# Editing a nanobody against a Microgenomates plasmid stabilization protein

The target, a plasmid stabilization protein from the Microgenomates group, or possibly one domain of it: MITVNFHKSFLKSYGKRIKNNQKLKLQAIDRVELFKTDRSNSLLKDHPLTGKKQGLRAFSITGDVRIVYHFVSDDFVEFLDIGSHNQVD

The starting nanobody: QLQLVESGGGLVQPGGSLRLSCEASGFVSESDITAWYRQAPGKQRELVAFIYLFDYTKYADSVKGRFTISRDNAKNTVYLQMNSLRPEDTAIYYCAKGSLLRAGSGLDYWGKGTPVTVSS

Folding the sequences together gives this model.
């Protein structure tokens, strides 16, 4: 099972974009639980990022909203950003 | 090793208030669930409230509107503010931590409990 901590940048983006949208908040909770238990699940579309964000990864919350993260260690990740593909890419 | 220490319990009159604290020592993940449970003599342990990812919270029906769960991540502490206390709130209150919302039975760490007595 993957352990998750939040970088300050993630908390800022979450507060700005997600916090006051109750439906999206619940969708984010559900996807983060799936991520922690089954990161290979096809709904997540988990993938490495390229270019300026090389070394980072992303997975989907909805069709447009995603979380950007990186591994701190094998089963420990830090969430860095959350938002639409235009906001986080 | 994660250890949980509850505090703030005691004797209080009906209608009174207490604030329970659950302080974690050791590594704490921000994706953890923290729950308050209580157990009265001769009864099964029951969920009181939990707080989870993104400050998602839930309360037992018997405490809604009277109890509030909150946290201070800088202090690795979760609080239970208990207002308008009733004799039926008398119990040992336990703090617990786990990894998943669905897995209430998957709470991996438990405190020793703090007794609360509401006497009339």
């Amino acid at each position: 099972m993957i352990t998750v901590n939040f970088h300050k940048s993630f908390l800022k983006s979450y507060g700005k974009r997600i916090k006051n949208n109750q439906k999206l908040k619940l969708q984010a909770i559900d996807r983060v639980e799936l991520f922690k238990t089954d990161r290979s699940n096809s709904l997540l579309k988990d993938h490495p990022l390229t270019g300026k964000k090389q070394g980072l990864r992303a997975f989907s919350i909805t069709g447009d909203v995603r979380i950007v993260y990186h591994f701190v260690s094998d089963d420990f990740v830090e969430f860095l950003d959350i938002g639409s593909h235009n906001q986080v890419d | 090793q994660l250890q949980l220490v509850e505090s703030g319990g005691g004797l209080v009159q009906p209608g009174g208030s207490l604030r329970l604290s659950c302080e974690a020592s050791g590594f704490v993940s921000e994706s953890d669930i923290t729950a308050w449970y209580r157990q009265a003599p001769g009864k099964q342990r029951e969920l009181v409230a939990f707080i989870y990812l993104f400050d998602y919270t839930k309360y037992a029906d018997s405490v809604k509107g009277r109890f509030t769960i909150s946290r201070d991540n800088a202090k690795n502490t979760v609080y239970l503010q208990m207002n308008s206390l009733r004799p039926e709130d008398t119990a040992i209150y336990y703090c617990a931590k786990g990894s998943l919302l669905r897995a209430g039975s998957g709470l991996d760490y438990w405190g020793k409990g703090t007794p609360v007595t509401v006497s009339s």

The site combines a strand, around target Thr3 to Phe6, with a helical face that includes Phe10, Tyr14, Ile29, Glu33 and Lys36. The binder's CDR1 loop lies along the strand, CDR2 covers a largely hydrophobic patch, and CDR3 reaches target Met1, Glu33, Lys36 and Thr37. Numbering is sequential along each chain and follows no antibody scheme.

All structures here are computed, and every effect on binding is predicted from them rather than measured. Each mutant is made from, and compared with, the best design so far, called the incumbent.

## Mutant 1: F27V+S29G+S31I

F27V+S29G+S31I yields a far looser predicted binder than the starting design. Originally, binder Phe27 rests against target Thr3 and Phe76, while both serines hydrogen-bond to target Val4. The mutant cannot be placed reliably, so its contacts are unknown, and no single edit can be blamed.

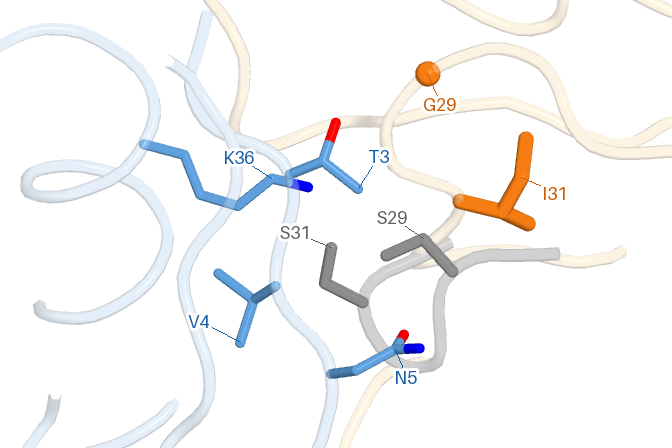
S31I and S29G laid onto the earlier pose near target Thr3, Val4, Asn5 and Lys36, with old side chains gray, new ones orange and target residues blue. Here and below, any dashes link polar atoms that lie close in one sampled model; only those that persist from model to model count as bonds in the text.

## Mutant 2: F27W+S31M

With F27W+S31M, the predicted interaction suffers. Binder Trp27 finds no lasting contact. Binder Met31 touches target Phe6, Val32 and Lys36 but gives up serine's hydrogen bonds to Val4 and Lys36, suggesting that hydrophobic bulk is a poor substitute.

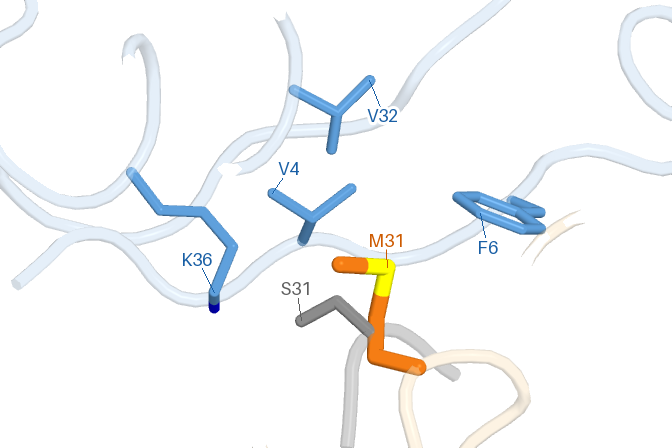
S31M beside target Val4, Phe6, Val32 and Lys36.

## Mutant 3: E30N+S99P

After E30N+S99P, the modelled interface is plausibly about as stable as before. Binder Asn30 adds hydrogen bonds to the backbone of target Val4 and Phe6, and binder Pro99 keeps serine's contacts. The extra bonds bring no evident net gain, and the starting design remains the incumbent.

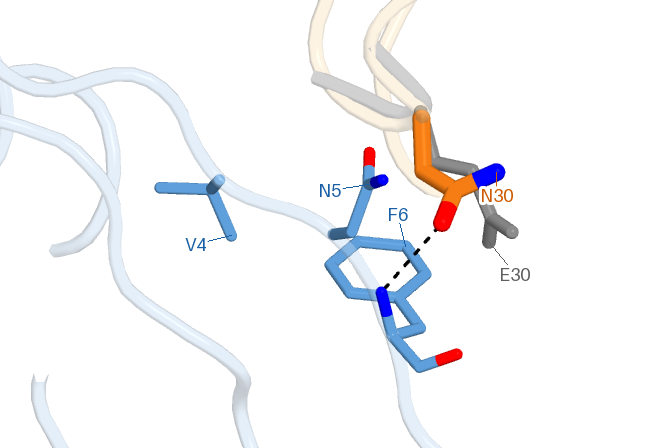
E30N beside target Val4, Asn5 and Phe6.

## Mutant 4: Y52F+F54I

The Y52F+F54I variant is predicted to associate far less readily than the incumbent. Y52F removes the hydroxyl that bonds to target Glu33. F54I removes a ring nestled among target Phe6, Phe10, Tyr14 and Ile29. Either loss could matter, and no dependable pose emerges.

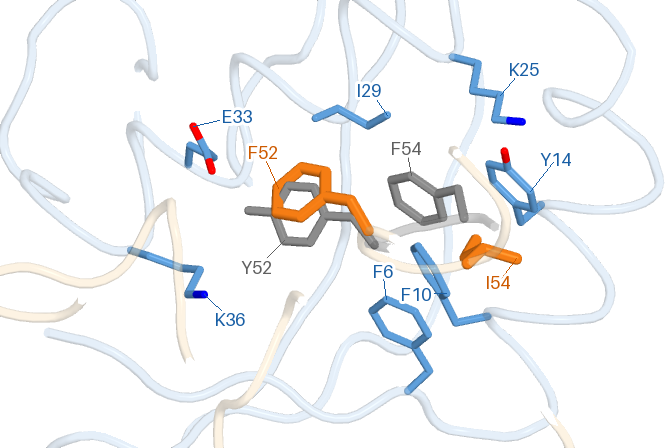
F54I and Y52F laid onto the earlier pose near target Phe6, Phe10, Tyr14, Ile29 and Glu33.

## Mutant 5: L53V+F54I

According to the prediction, L53V+F54I binds far worse than the incumbent. Binder Leu53 normally sits against target Phe6, Ile29 and Val32, next to the ring at binder position 54. The mutant's placement is uncertain, but two smaller side chains probably underfill this patch despite remaining hydrophobic.

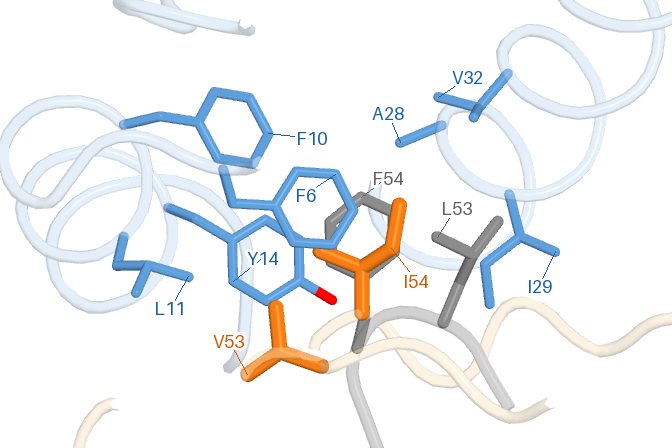
F54I and L53V among target Phe6, Phe10, Tyr14, Ile29 and Val32.

## Mutant 6: V28I+E30S+L107M

Next comes V28I+E30S+L107M, and predicted binding rises. Binder Ser30 gains hydrogen bonds to the backbone of target Val4 and Phe6, while binder Ile28 and Met107 make no steady contact. A shorter residue at 30 may fit the strand better, although similar bonds bring no net gain in mutant 3. All three edits are carried forward.

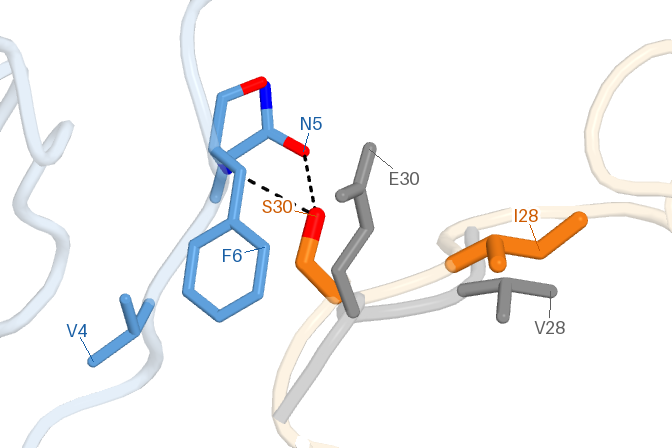
E30S and V28I near target Val4, Asn5 and Phe6.

## Mutant 7: S30D+A103S

S30D+A103S yields a tighter predicted binder. Binder Asp30 keeps much the same strand bonds as serine, and binder Ser103 has no persistent target partner. Binder Phe27 shifts from target Thr3 to Asn5, and binder Ser29 loses its bond to target Val4. These changes do not clearly explain the gain, but both edits join the incumbent.

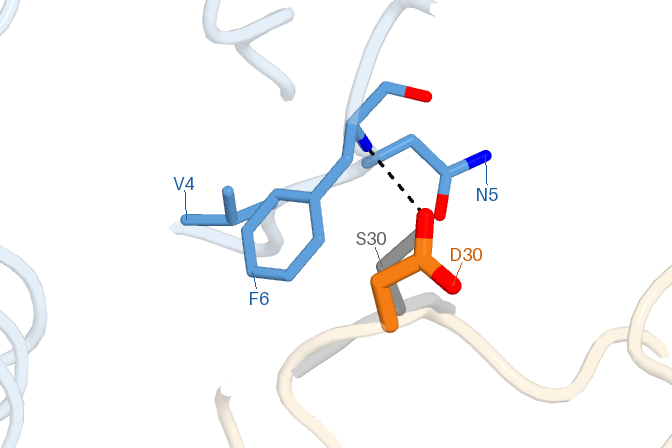
S30D beside target Val4, Asn5 and Phe6.

## Mutant 8: G98S+S99P+S105G

With G98S+S99P+S105G, the computed interaction suffers. Binder Pro99 preserves the contacts with target Met1 and Lys36, and positions 98 and 105 still make no steady ones. Binder Leu100 loses its packing against target Glu33, perhaps because the edits reshape CDR3.

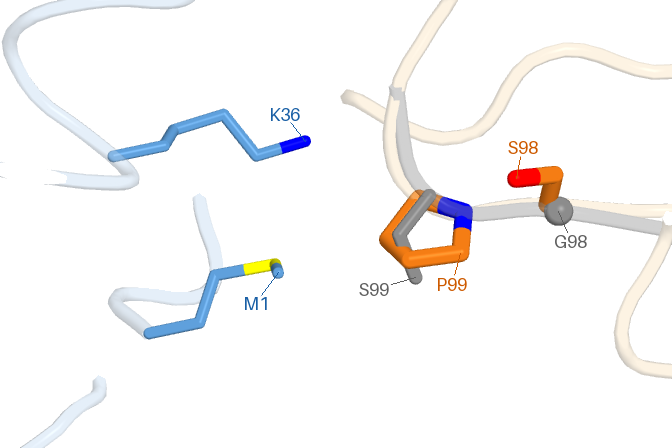
S99P and G98S near target Met1 and Lys36.

## Mutant 9: G98S+S99P

After G98S+S99P, the modelled interface is plausibly less stable than the incumbent's. The setback therefore does not require S105G. Contacts at the edited positions are unchanged and offer no explanation. Replacing glycine and introducing proline both restrict the backbone, which may strain this loop.

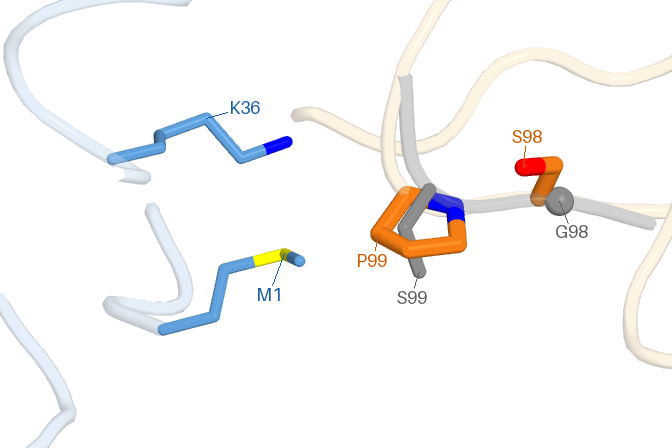
S99P and G98S beside target Met1 and Lys36.

## Mutant 10: S31D+L101D

The S31D+L101D variant is expected to associate far less readily. In the incumbent, Ser31 bonds to target Val4 and Lys36, and the backbone of binder Leu101 bonds to target Glu33. No trustworthy pose is available, but aspartate could disturb the first site and be repelled by the glutamate at the second.

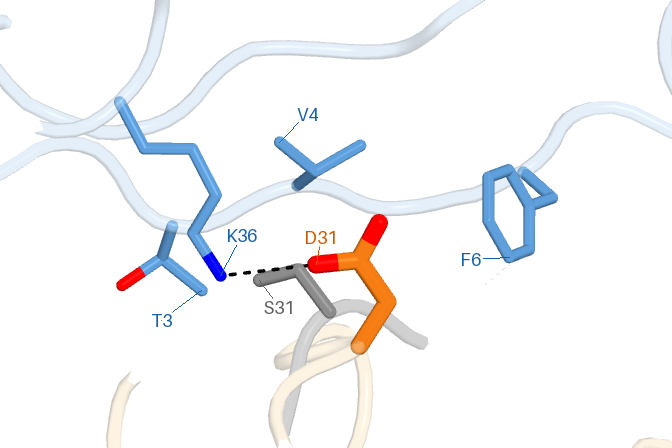
S31D near target Thr3, Val4, Phe6 and Lys36.

## Mutant 11: G104L+G106N

According to the prediction, G104L+G106N binds better than the incumbent. Neither position steadily touches the target before or after, so contacts do not explain the gain. Replacing two flexible glycines might help CDR3 hold a useful shape. Both edits are carried forward.

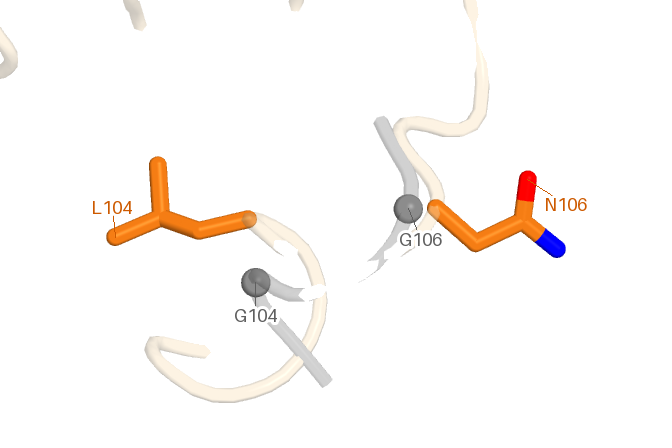
G104L and G106N, with no target residue close enough to draw.

## Mutant 12: D30Y+S99A+L100Q

With D30Y+S99A+L100Q, modelled binding drops sharply. Binder Tyr30 touches target Phe6 but loses all of aspartate's strand bonds, and the backbone pairing of binder Ser31 with target Val4 also goes. Binder Ala99 loses target Met1, while binder Gln100 loses target Glu33 and Thr37. Both loops give up contacts, so either could be responsible.

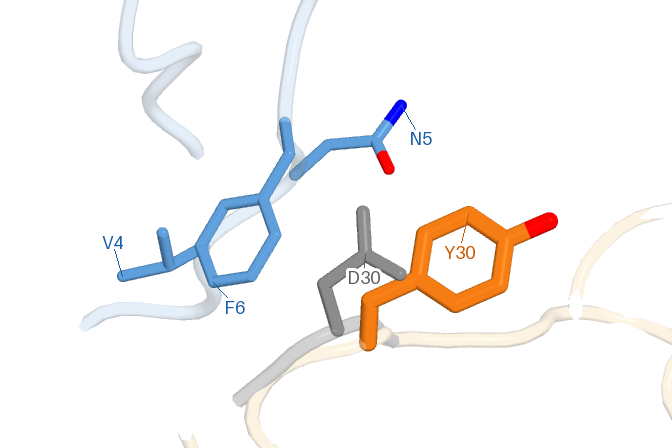
D30Y beside target Val4, Asn5 and Phe6.

## Mutant 13: F54D+L100H

F54D+L100H yields a far looser predicted binder. The complex cannot be modelled with confidence. Putting a charge where binder Phe54 meets the target's aromatic cluster is probably costly, and histidine may not reproduce leucine's fit against target Met1, Glu33 and Thr37.

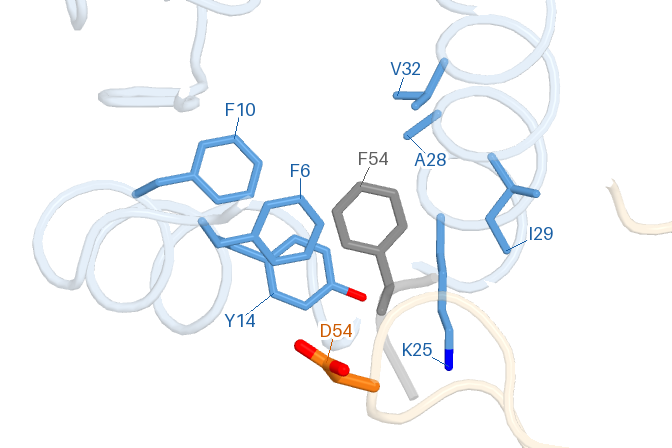
F54D laid onto the earlier pose among target Phe6, Phe10, Tyr14, Ile29 and Val32.

## Mutant 14: F27K+S31Y

With F27K+S31Y, the predicted interaction suffers greatly. Binder Lys27 loses phenylalanine's contacts with target Asn5 and Phe76. Binder Tyr31 leans on target Thr3 and Val4 without serine's hydrogen bonds, and binder Asp30 loses its bonds to target Val4 and Asn5. A ring at 31 seems too large for close pairing with the strand.

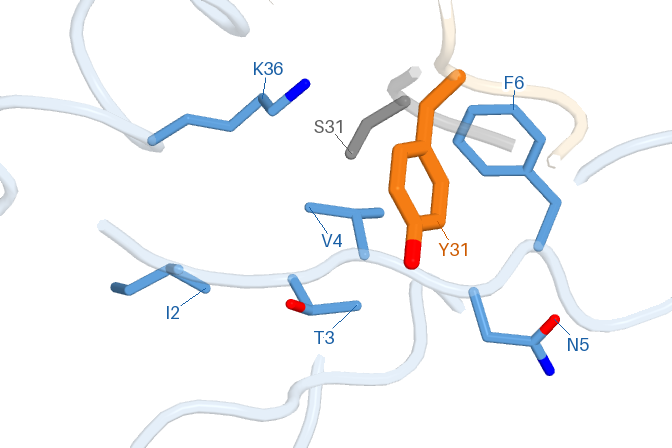
S31Y near target Thr3, Val4, Asn5 and Lys36.

## Mutant 15: D30L+S31W

After D30L+S31W, the modelled interface is plausibly far less stable. Both positions lose all their hydrogen bonds to the target, though binder Trp31 lies against target Asn5, Phe6 and Leu11. A new salt bridge from binder Asp32 to target Lys36 apparently cannot compensate.

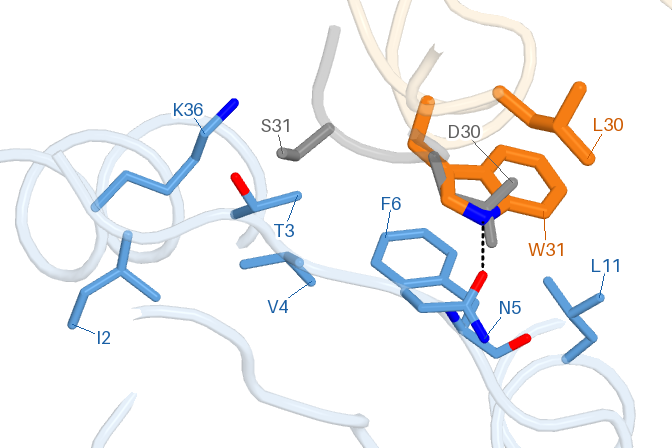
S31W and D30L near target Val4, Asn5, Phe6, Leu11 and Lys36.

## Mutant 16: S29G+L53A

The S29G+L53A variant is predicted to associate far less readily. Binder position 29 only grazes the strand either way, whereas Ala53 loses leucine's contacts with target Ile29 and Val32. Binder Ser31 also loses its bonds to target Val4. Lost hydrophobic packing is a likely cause, though glycine may loosen CDR1 too.

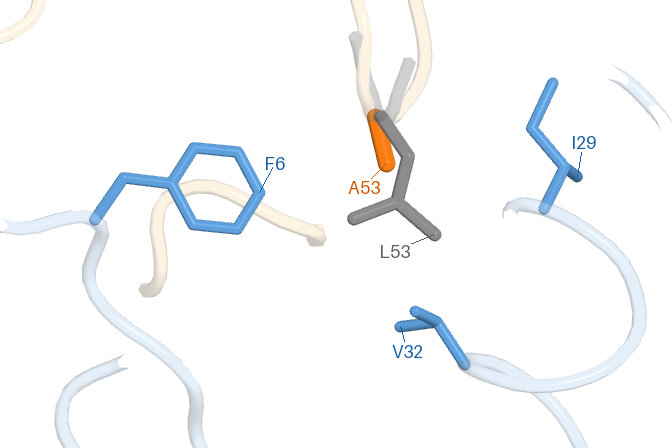
L53A beside target Phe6, Ile29 and Val32.

## Mutant 17: D30I+L101R

According to the prediction, D30I+L101R binds far worse than the incumbent. Binder Ile30 retains only packing against target Phe6, and binder Ser31 loses its backbone bonds to target Val4 and Lys36. Binder Arg101, Arg102 and Asp32 gain salt bridges to target Asp30, Glu33 and Lys36, respectively. Again, charge pairs seem unable to replace strand pairing.

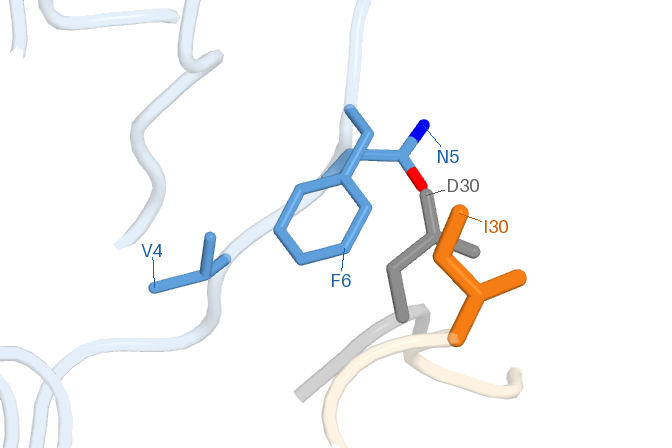
D30I beside target Val4, Asn5 and Phe6.

## Mutant 18: D30S+F54V

With D30S+F54V, computed binding drops steeply. Binder Ser30 still bonds to the strand, as it does in mutant 6. Binder Val54 reaches target Phe6, Leu11 and Tyr14 but loses Phe10, Lys25, Ala28, Ile29 and Val32. The missing ring is the likelier main cause, although D30S may contribute.

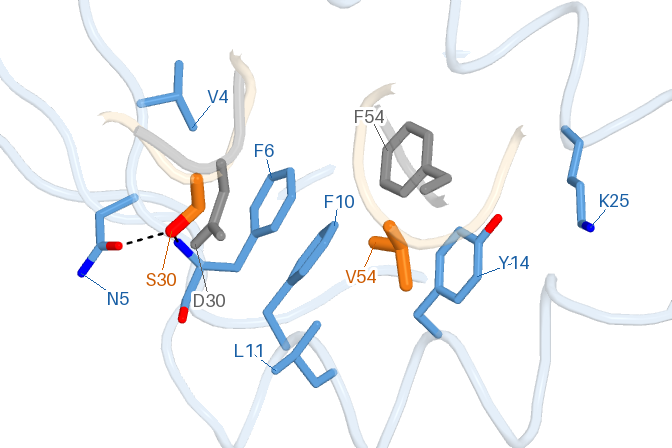
F54V and D30S near target Val4, Asn5, Phe6, Phe10, Leu11 and Tyr14.

## What this target wants

The best design overall is mutant 11: QLQLVESGGGLVQPGGSLRLSCEASGFISDSDITAWYRQAPGKQRELVAFIYLFDYTKYADSVKGRFTISRDNAKNTVYLQMNSLRPEDTAIYYCAKGSLLRSLSNMDYWGKGTPVTVSS

It carries V28I+E30D+A103S+G104L+G106N+L107M, has a confidently modelled interface, and is predicted to bind far better than the start.

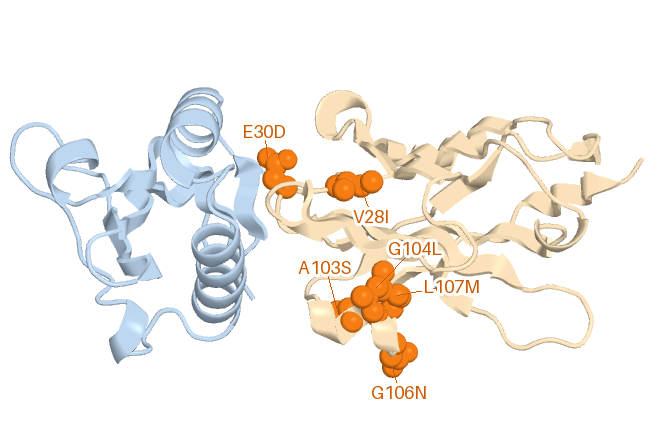
The final complex, with the target pale blue, the binder pale orange and side chains that differ from the start as orange spheres.

Along the target strand, the predictions favor short polar binder residues: aspartate at 30, where serine and asparagine make similar bonds, and serine at 31, flanked by Phe27. On the helical face, they favor binder Phe54 and Leu53 filling the hydrophobic patch, with Tyr52 bonding to target Glu33 and the unedited binder Tyr56 alongside.

In CDR3, they favor keeping Gly98, Ser99, Leu100 and Leu101, and adding the Leu104 and Asn106 pair, whose benefit appears indirect. Because edits come in groups, these individual preferences are inferences. The predictions argue against bulky residues at binder positions 30 and 31, smaller side chains at 53 and 54, charge at 54, and trading backbone hydrogen bonds for salt bridges.